Engineer: The target is the leucine-responsive regulatory protein from Pseudomonadota, with the sequence MLLDPIDHRILALLQRNADLSNAALAEQVGLSASACLRRVARLKETGIIQRVVALLDPAHTGRPLTAIVTIEFTRHGSDYRRKLMQALVAEPAVTQCYLVTGHVSCVIVVHMNNMDEYLAFADRHFDQDENVEAFYTHVVMQTVKYEPGPPLPDLP

The starting minibinder is MIEILEAALRPRRENGIEYVEIVVEYLYPDSSGVLLPRVRFAIYIGDAEEARSVLEKVVERIRRKSR

The predicted pose of the binder on its target:
């Protein structure tokens, strides 16, 4: 997959605002509308643009509680750990799930209506689970920065 | 049988941020019924009134599991 400088500029613009019309995008990158449309279609078809979504304000969509949860697994069986990870991936309220290095094994980000909903979630997944040694819930006080992806590196 | 070892509120101040640490630790039988593993967790909440309410809810949920 080769990106030329025009592809790079298209991606940089769309990463900041994918709601640009094709005409506005084409003008900013110096292409005809048809050439721009074909380039964007190719970038989507190849998977470099994974999907285009709206970012919603959780406070206005019924999930104002954001928590970051760090989970320490026991050393017992990888089969139980795998089952827990599958269950967490299946939860719509979990938007991020990472296996990490160090003594903490997993970090997730969850979005809930309130603490009652979160406590029920924690009961389902962590409480009485032999594979969970401990878990730590950090209720987010303020989202200082949220950027879904880093800017593209400079072209050589 | 669930036994609560700790259920506490700990006021904290770190890096200029005030918050409350809710610490909970309890014992319950594992799947074999032979060992009583500890379940240990913490919840970190900025508002002190909310932290107190959350601790009460956590304790009630644990006690409900014991009944």
């Amino acid at each position: 997959m080769l990106l030329d400088p025009i592809d790079h500029r298209i991606l940089a613009l769309l990463q900041r605002n994918a709601d640009l019309s094709n005409a506005a995008l084409a003008e900013q990158v110096g292409l005809s509308a048809s050439a721009c449309l074909r380039r964007v279609a190719r970038l989507k078809e190849t998977g470099i643009i994974q999907r285009v979504v709206a970012l919603l304000d959780p406070a206005h969509t019924g999930r104002p509680l954001t928590a970051i949860v760090t989970i320490e697994f026991t050393r017992h069986g990888s089969d139980y750990r795998r089952k827990l990870m599958q269950a967490l991936v299946a939860e719509p309220a979990v938007t991020q799930c990472y296996l990490v290095t160090g003594h903490v094994s997993c970090v997730i980000v969850v979005h809930m209506n309130n603490m009652d909903e979160y406590l029920a979630f924690a009961d389902r997944h962590f409480d009485q689970d032999e594979n969970v040694e401990a878990f730590y819930t950090h209720v987010v006080m303020q989202t200082v920065k949220y950027e879904p992806g880093p800017p593209l590196p400079d072209l050589p | 049988m669930i036994e609560i070892l700790e259920a506490a509120l700990r006021p904290r101040r770190e890096n200029g941020i005030e918050y409350v640490e809710i610490v909970v630790e309890y014992l319950y039988p594992d799947s074999s019924g032979v060992l009583l593993p500890r379940v240990r967790f913490a919840i970190y909440i900025g508002d002190a009134e909310e932290a107190r309410s959350v601790l009460e809810k956590v304790v009630e949920r644990i006690r409900r599991k014991s009944r």

Analyst: All structures and binding changes here are a model's predictions for each variant, not measurements.

Engineer: The first step swaps the binder's Val39 to Ala, Arg40 to Glu and Lys65 to Met. What happens?

Analyst: It ranks far lower than the start. Val39 only grazes the target, but Arg40 hydrogen-bonds to target Tyr136 and to the backbone of Phe135, while Lys65 forms salt bridges with target Asp123 and Asp127. The variant has no reliable placement, though removing two positive charges near an acidic surface is a plausible cause.

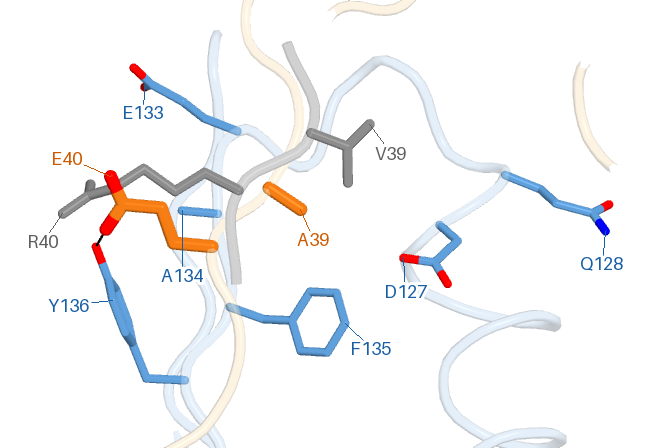
Arg40 to Glu and Val39 to Ala near target Asp127, Phe135 and Tyr136, with old side chains gray, new ones orange and target residues blue. Here and below, any dashes link polar atoms that lie close in one sampled model; only those that persist from model to model count as bonds in the text.

Engineer: What about Tyr26 to Phe, Phe41 to Leu, Arg61 to Lys and Lys65 to Arg?

Analyst: These are predicted to impair binding. The charges survive, but Phe26 lacks the hydroxyl that suits Tyr26's hydrogen bond to target Asp127, and Leu41 has no ring to lay against target Phe135. The model finds no convincing pose, so I can't single out a swap.

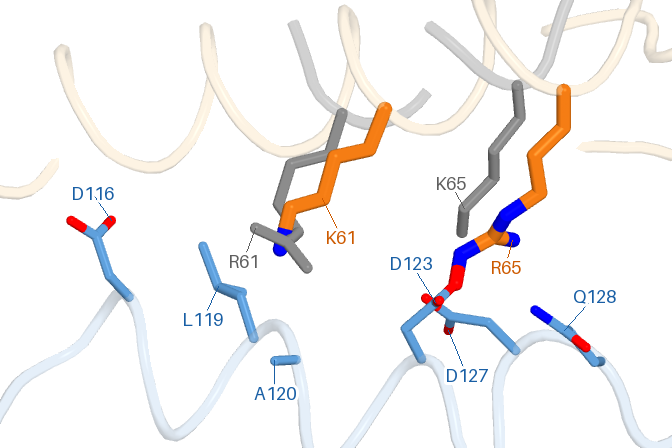
Lys65 to Arg and Arg61 to Lys beside target Leu119, Asp123 and Asp127.

Engineer: And Phe41 to Leu with Arg61 to Phe?

Analyst: That pair ranks lower too. In the starting binder, Arg61 lies against target Leu119 and Ala120 and pairs its charge with Asp123. Phenylalanine could supply the nonpolar contact but not the salt bridge. The variant's placement is uncertain, and the ring missing from position 41 may matter as well.

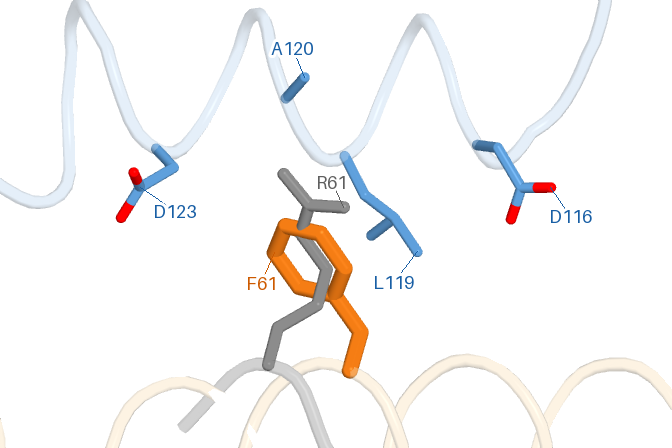
Arg61 to Phe near target Leu119, Ala120 and Asp123.

Engineer: How do Glu18 to Asp and Glu50 to Lys fare?

Analyst: They rank lower, so the start remains the current lead. The binder's Glu18 only brushes target Met141, and Glu50 hardly reaches target Met115. The variant has no dependable pose, and such faint contacts don't explain the loss.

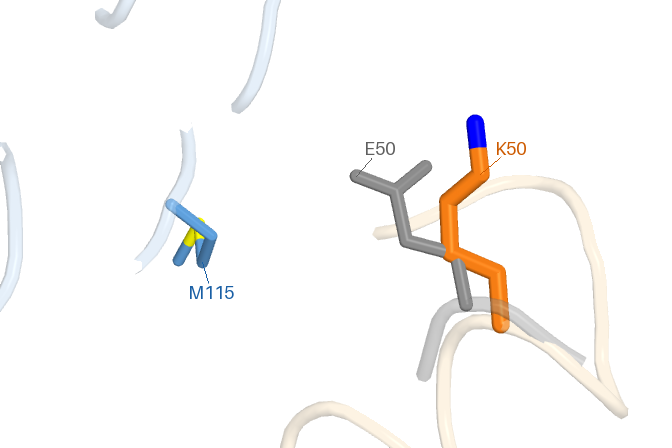
Glu50 to Lys near target Met115.

Engineer: Next are Arg40 to Lys, Ala42 to Val, Ile43 to Val and Ile45 to Met.

Analyst: This set is predicted to improve binding, and all four enter the current lead. They lie on the binder's third strand, which pairs with a target strand through backbone hydrogen bonds. Lys40 gives up the bond to target Tyr136, but adds a backbone bond to Glu133 and rests on Ala134. Val42 keeps its backbone bonds to target Phe135 and Thr137 and its contact with Tyr136. Val43 still meets target Thr137 but no longer Met115, and Met45 stays on target Val139. Longer strand pairing and valine's preference for strands may both help, though neither is isolated.

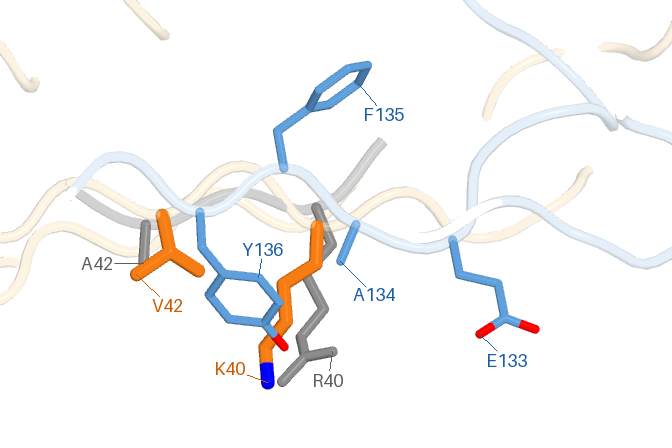
Arg40 to Lys and Ala42 to Val along target Glu133, Ala134, Phe135 and Tyr136.

Engineer: What follows from Val42 to Tyr and Val43 to Tyr?

Analyst: The design ranks far below the current lead. Tyr42 touches target Phe135 but loses the backbone bonds to Phe135 and Thr137, and Tyr43 scarcely meets Thr137. Two large rings probably crowd the middle of the strand pairing.

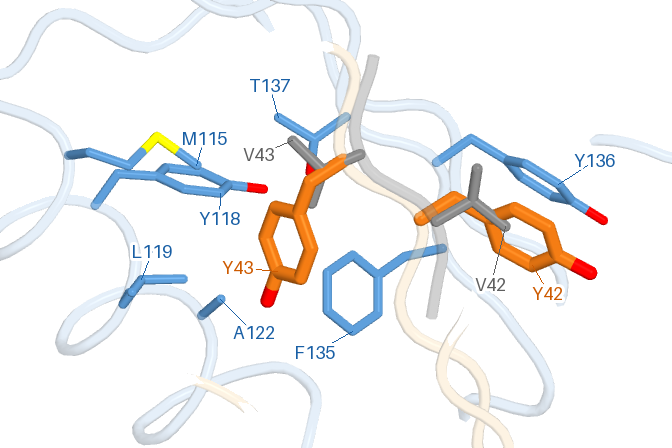
Val42 to Tyr and Val43 to Tyr near target Met115, Phe135, Tyr136 and Thr137.

Engineer: Suppose we take Val42 to Ile and Arg61 to His.

Analyst: The prediction is badly impaired binding, with no trustworthy pose. Isoleucine adds bulk where Val42 sits against target Tyr136. Histidine is shorter than Arg61, which reaches target Leu119 from the binder's helix, and is usually uncharged. Either swap could be responsible.

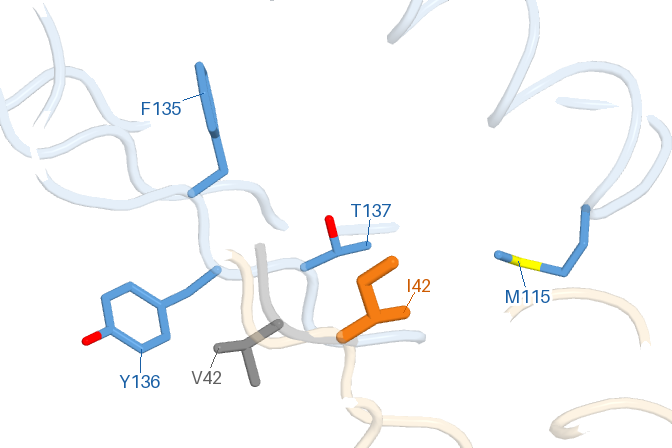
Val42 to Ile, with the variant laid onto the earlier pose, near target Phe135, Tyr136 and Thr137.

Engineer: How about Phe41 to Tyr, Gly46 to Glu and Val54 to Thr?

Analyst: That ranks higher and becomes the current lead. Tyr41 keeps a ring against target Phe135 and contacts Asp127 in place of Ala122, a more polar neighbor that may suit its hydroxyl. In the loop after the strand, Glu46 reaches target Met141, where glycine had no steady contact. Thr54 touches target Met115 as valine did. The binder's Tyr26 also gains a hydrogen bond to the backbone of target Asp127. The credit belongs to the three swaps together.

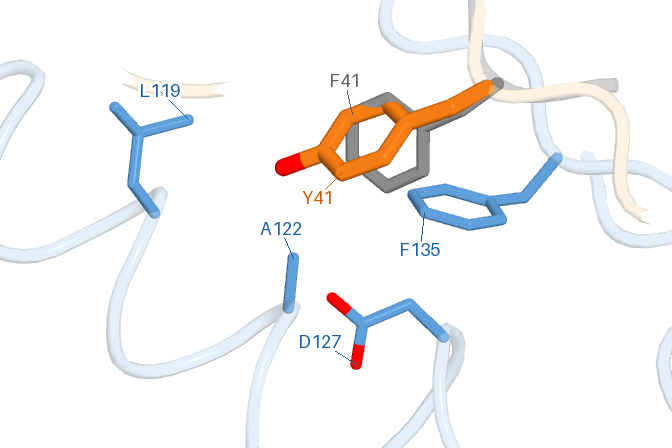
Phe41 to Tyr among target Leu119, Ala122, Asp127 and Phe135.

Engineer: What do Tyr41 to Met and Val42 to Ser do?

Analyst: They are predicted to impair binding sharply. Met41 still touches target Phe135 but not Asp127, and the binder's Lys40 comes off target Ala134. Ser42 keeps valine's contacts, backbone bonds included. The pairing survives, so the cost may lie in losing the ring or in serine's smaller, polar side chain.

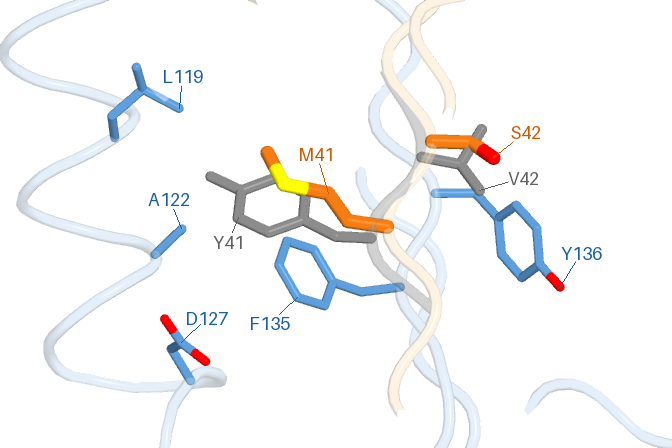
Val42 to Ser and Tyr41 to Met near target Asp127, Phe135 and Tyr136.

Engineer: Now Arg38 to Ala, Val39 to Ile, Val43 to Ala and Lys57 to Phe.

Analyst: This step ranks much lower. The binder's Arg38 and Val39 only skim the target, whereas Val43 sits on target Thr137 and Lys57 both lies against target Leu119 and forms a salt bridge with Asp116. Alanine offers less surface and phenylalanine no charge, but with the pose unresolved, those explanations are tentative.

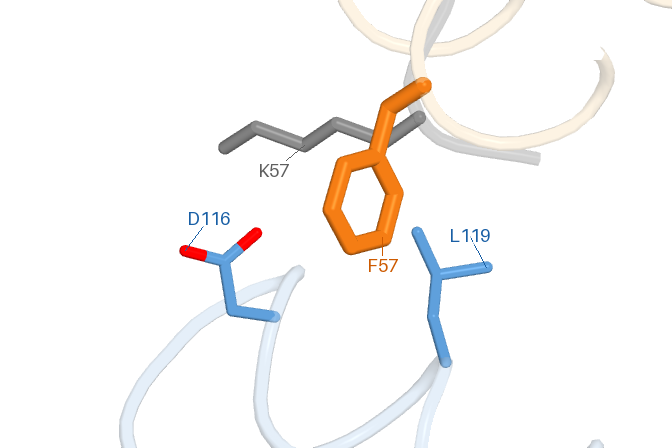
Lys57 to Phe beside target Asp116 and Leu119.

Engineer: And Lys40 to Asp with Lys65 to Glu?

Analyst: Predicted binding is heavily impaired, and the model cannot place the binder with confidence. Both swaps reverse a charge. Lys40 pairs with the backbone of target Glu133, and Lys65 bridges to target Asp123 and Asp127, so acids at these positions would probably be repelled.

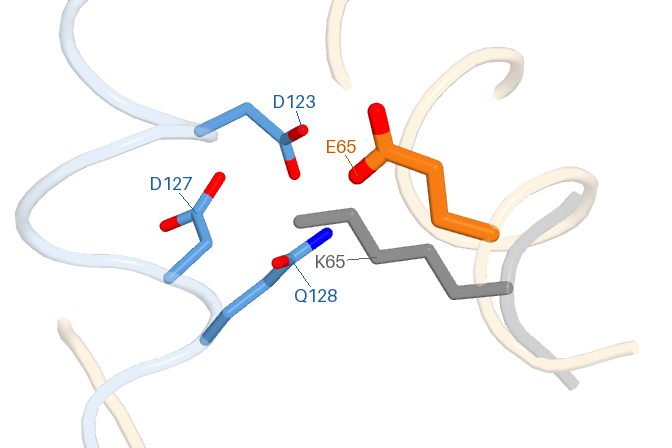
Lys65 to Glu facing target Asp123, Asp127 and Gln128.

Engineer: What about Asp30 to Thr, Lys40 to Glu, Val43 to Ile and Lys65 to Arg?

Analyst: Together they rank far lower. Thr30 removes a like-charge pairing with target Glu130, along with most of that contact. Arg65 keeps both salt bridges, and Ile43 stays on target Thr137. Glu40, however, loses the backbone bond to target Glu133. That makes it a suspect, consistent with the earlier acids at position 40, though none appears alone.

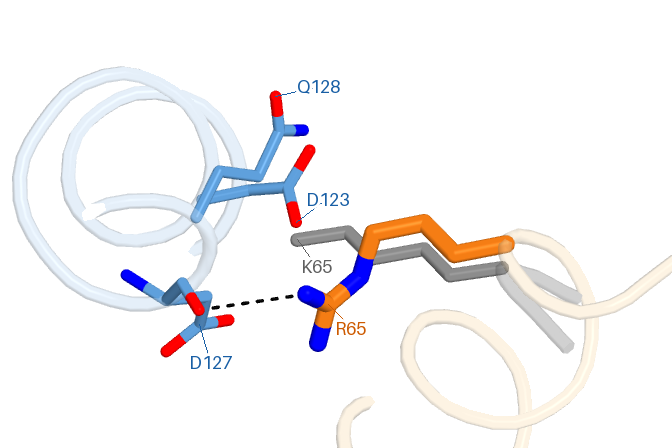
Lys65 to Arg beside target Asp123, Asp127 and Gln128.

Engineer: Where do Tyr41 to Gln, Val42 to Ile and Glu46 to Pro leave the design?

Analyst: It ranks far beneath the current lead. The pose shifts, with Gln41 taking over Val42's backbone bonds to target Phe135 and Thr137, and Ile42 moving onto target Met115 and Thr137. The strand appears to slip by one residue. The binder's Lys40 loses target Glu133 and Ala134, and Pro46 has no lasting contact. New hydrogen bonds from the binder's Ser31 and Arg38 evidently don't compensate.

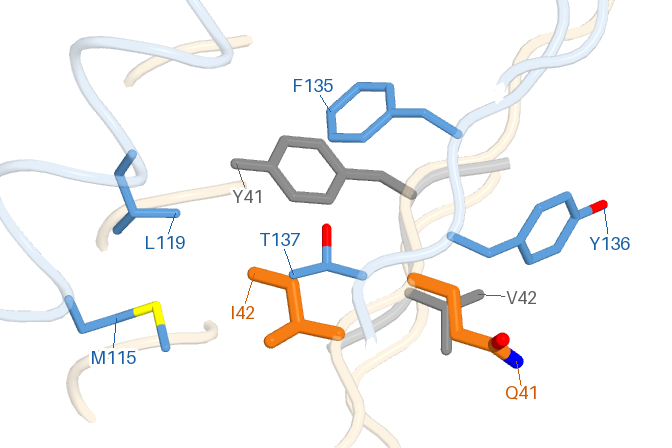
Tyr41 to Gln and Val42 to Ile, with the old binder laid onto the new pose, near target Met115, Phe135, Tyr136 and Thr137.

Engineer: And Tyr41 to Arg, Val42 to Ala, Glu46 to Leu and Thr54 to Val?

Analyst: These are predicted to impair binding. Here the strand seems to slip the other way. Arg41 assumes Lys40's backbone bonds to target Glu133 and Phe135, Ala42 touches Phe135 without its former backbone bonds, and Leu46 meets target Val139 instead of Met141. Val54 adds contact with target Leu119. Both shifted designs lack the ring at position 41, which suggests it helps align the strands.

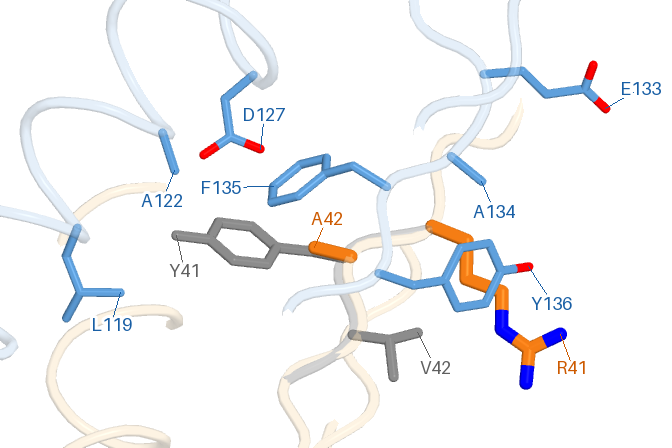
Tyr41 to Arg and Val42 to Ala near target Glu133, Ala134, Phe135 and Tyr136.

Engineer: How do Tyr41 to Gln, Tyr44 to Ile and Thr54 to Val compare?

Analyst: They rank much lower. Gln41 keeps target Phe135 but loses Asp127. Ile44 retains the backbone bonds to target Thr137 and Val139, but touches only His138 where tyrosine also covered Tyr136. Val54 stays on target Met115, while the binder's Ile17 leaves target Met141. Backbone pairing apparently cannot make up for the reduced side-chain contact.

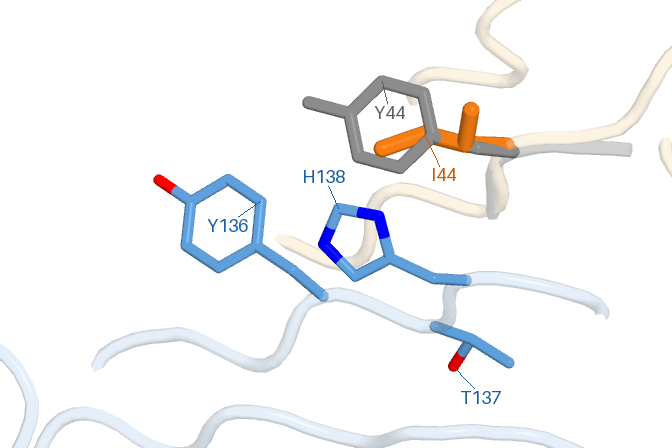
Tyr44 to Ile beside target Tyr136, Thr137 and His138.

Engineer: What happens with Val39 to Ile and Val58 to Ile?

Analyst: The pair ranks higher and joins the current lead. Each swap adds one carbon. Ile39 settles against target Asp127 and Phe135, where valine made only glancing contact, and Ile58 stays on target Leu119. The binder's Tyr28 gains hydrogen bonds to the backbone of target Asp129 and Glu130. Fuller packing is a likely reason. Ile39 also appears in an earlier, much lower-ranked set, so its effect can't be read apart from its companions.

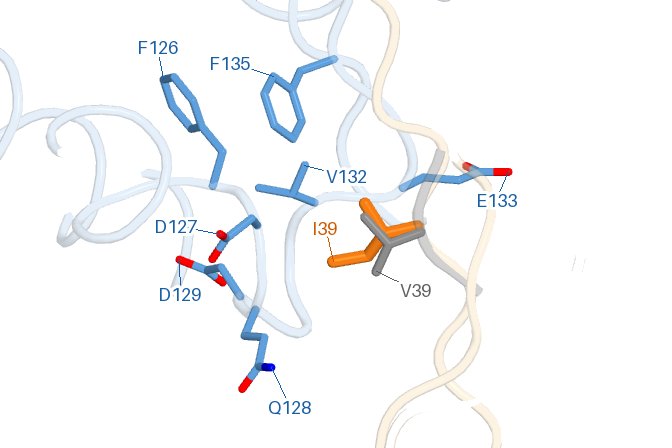
Val39 to Ile near target Phe126, Asp127, Val132 and Phe135.

Engineer: Which design is best overall, and what does this target want?

Analyst: That last one, which ranks far above the start: MIEILEAALRPRRENGIEYVEIVVEYLYPDSSGVLLPRIKYVVYMEDAEEARSTLEKIVERIRRKSR

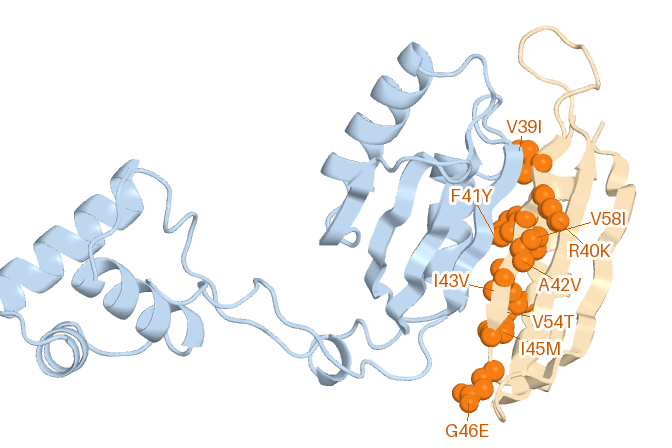
The whole final complex, with the target pale blue, the binder pale orange and side chains that differ from the start as orange spheres.

Analyst: The predictions favor a binder strand paired with target residues 133 to 139 through the backbones of binder positions 40, 42 and 44. Along it, they favor lysine at 40, compact valines at 42 and 43, and tyrosine at 44 over target Tyr136 and His138. The binder's Ile39 and aromatic Tyr41 cover target Phe135 and Asp127, while Met45 meets target Met115 and Val139, and Glu46 reaches Met141.

On the binder's helix, they favor nonpolar Ile58 against target Leu119, and positive Lys57, Arg61 and Lys65 facing target Asp116, Asp123 and Asp127 respectively. The binder's Tyr26 and Tyr28 add hydrogen bonds to the backbone of the target's loop.

The predictions count against acids at binder positions 40 and 65, losing the helix's positive charges, removing the rings at 41 or 44, and bulky residues at 42 and 43. Since every step combines swaps, these preferences are inferences from patterns across the designs.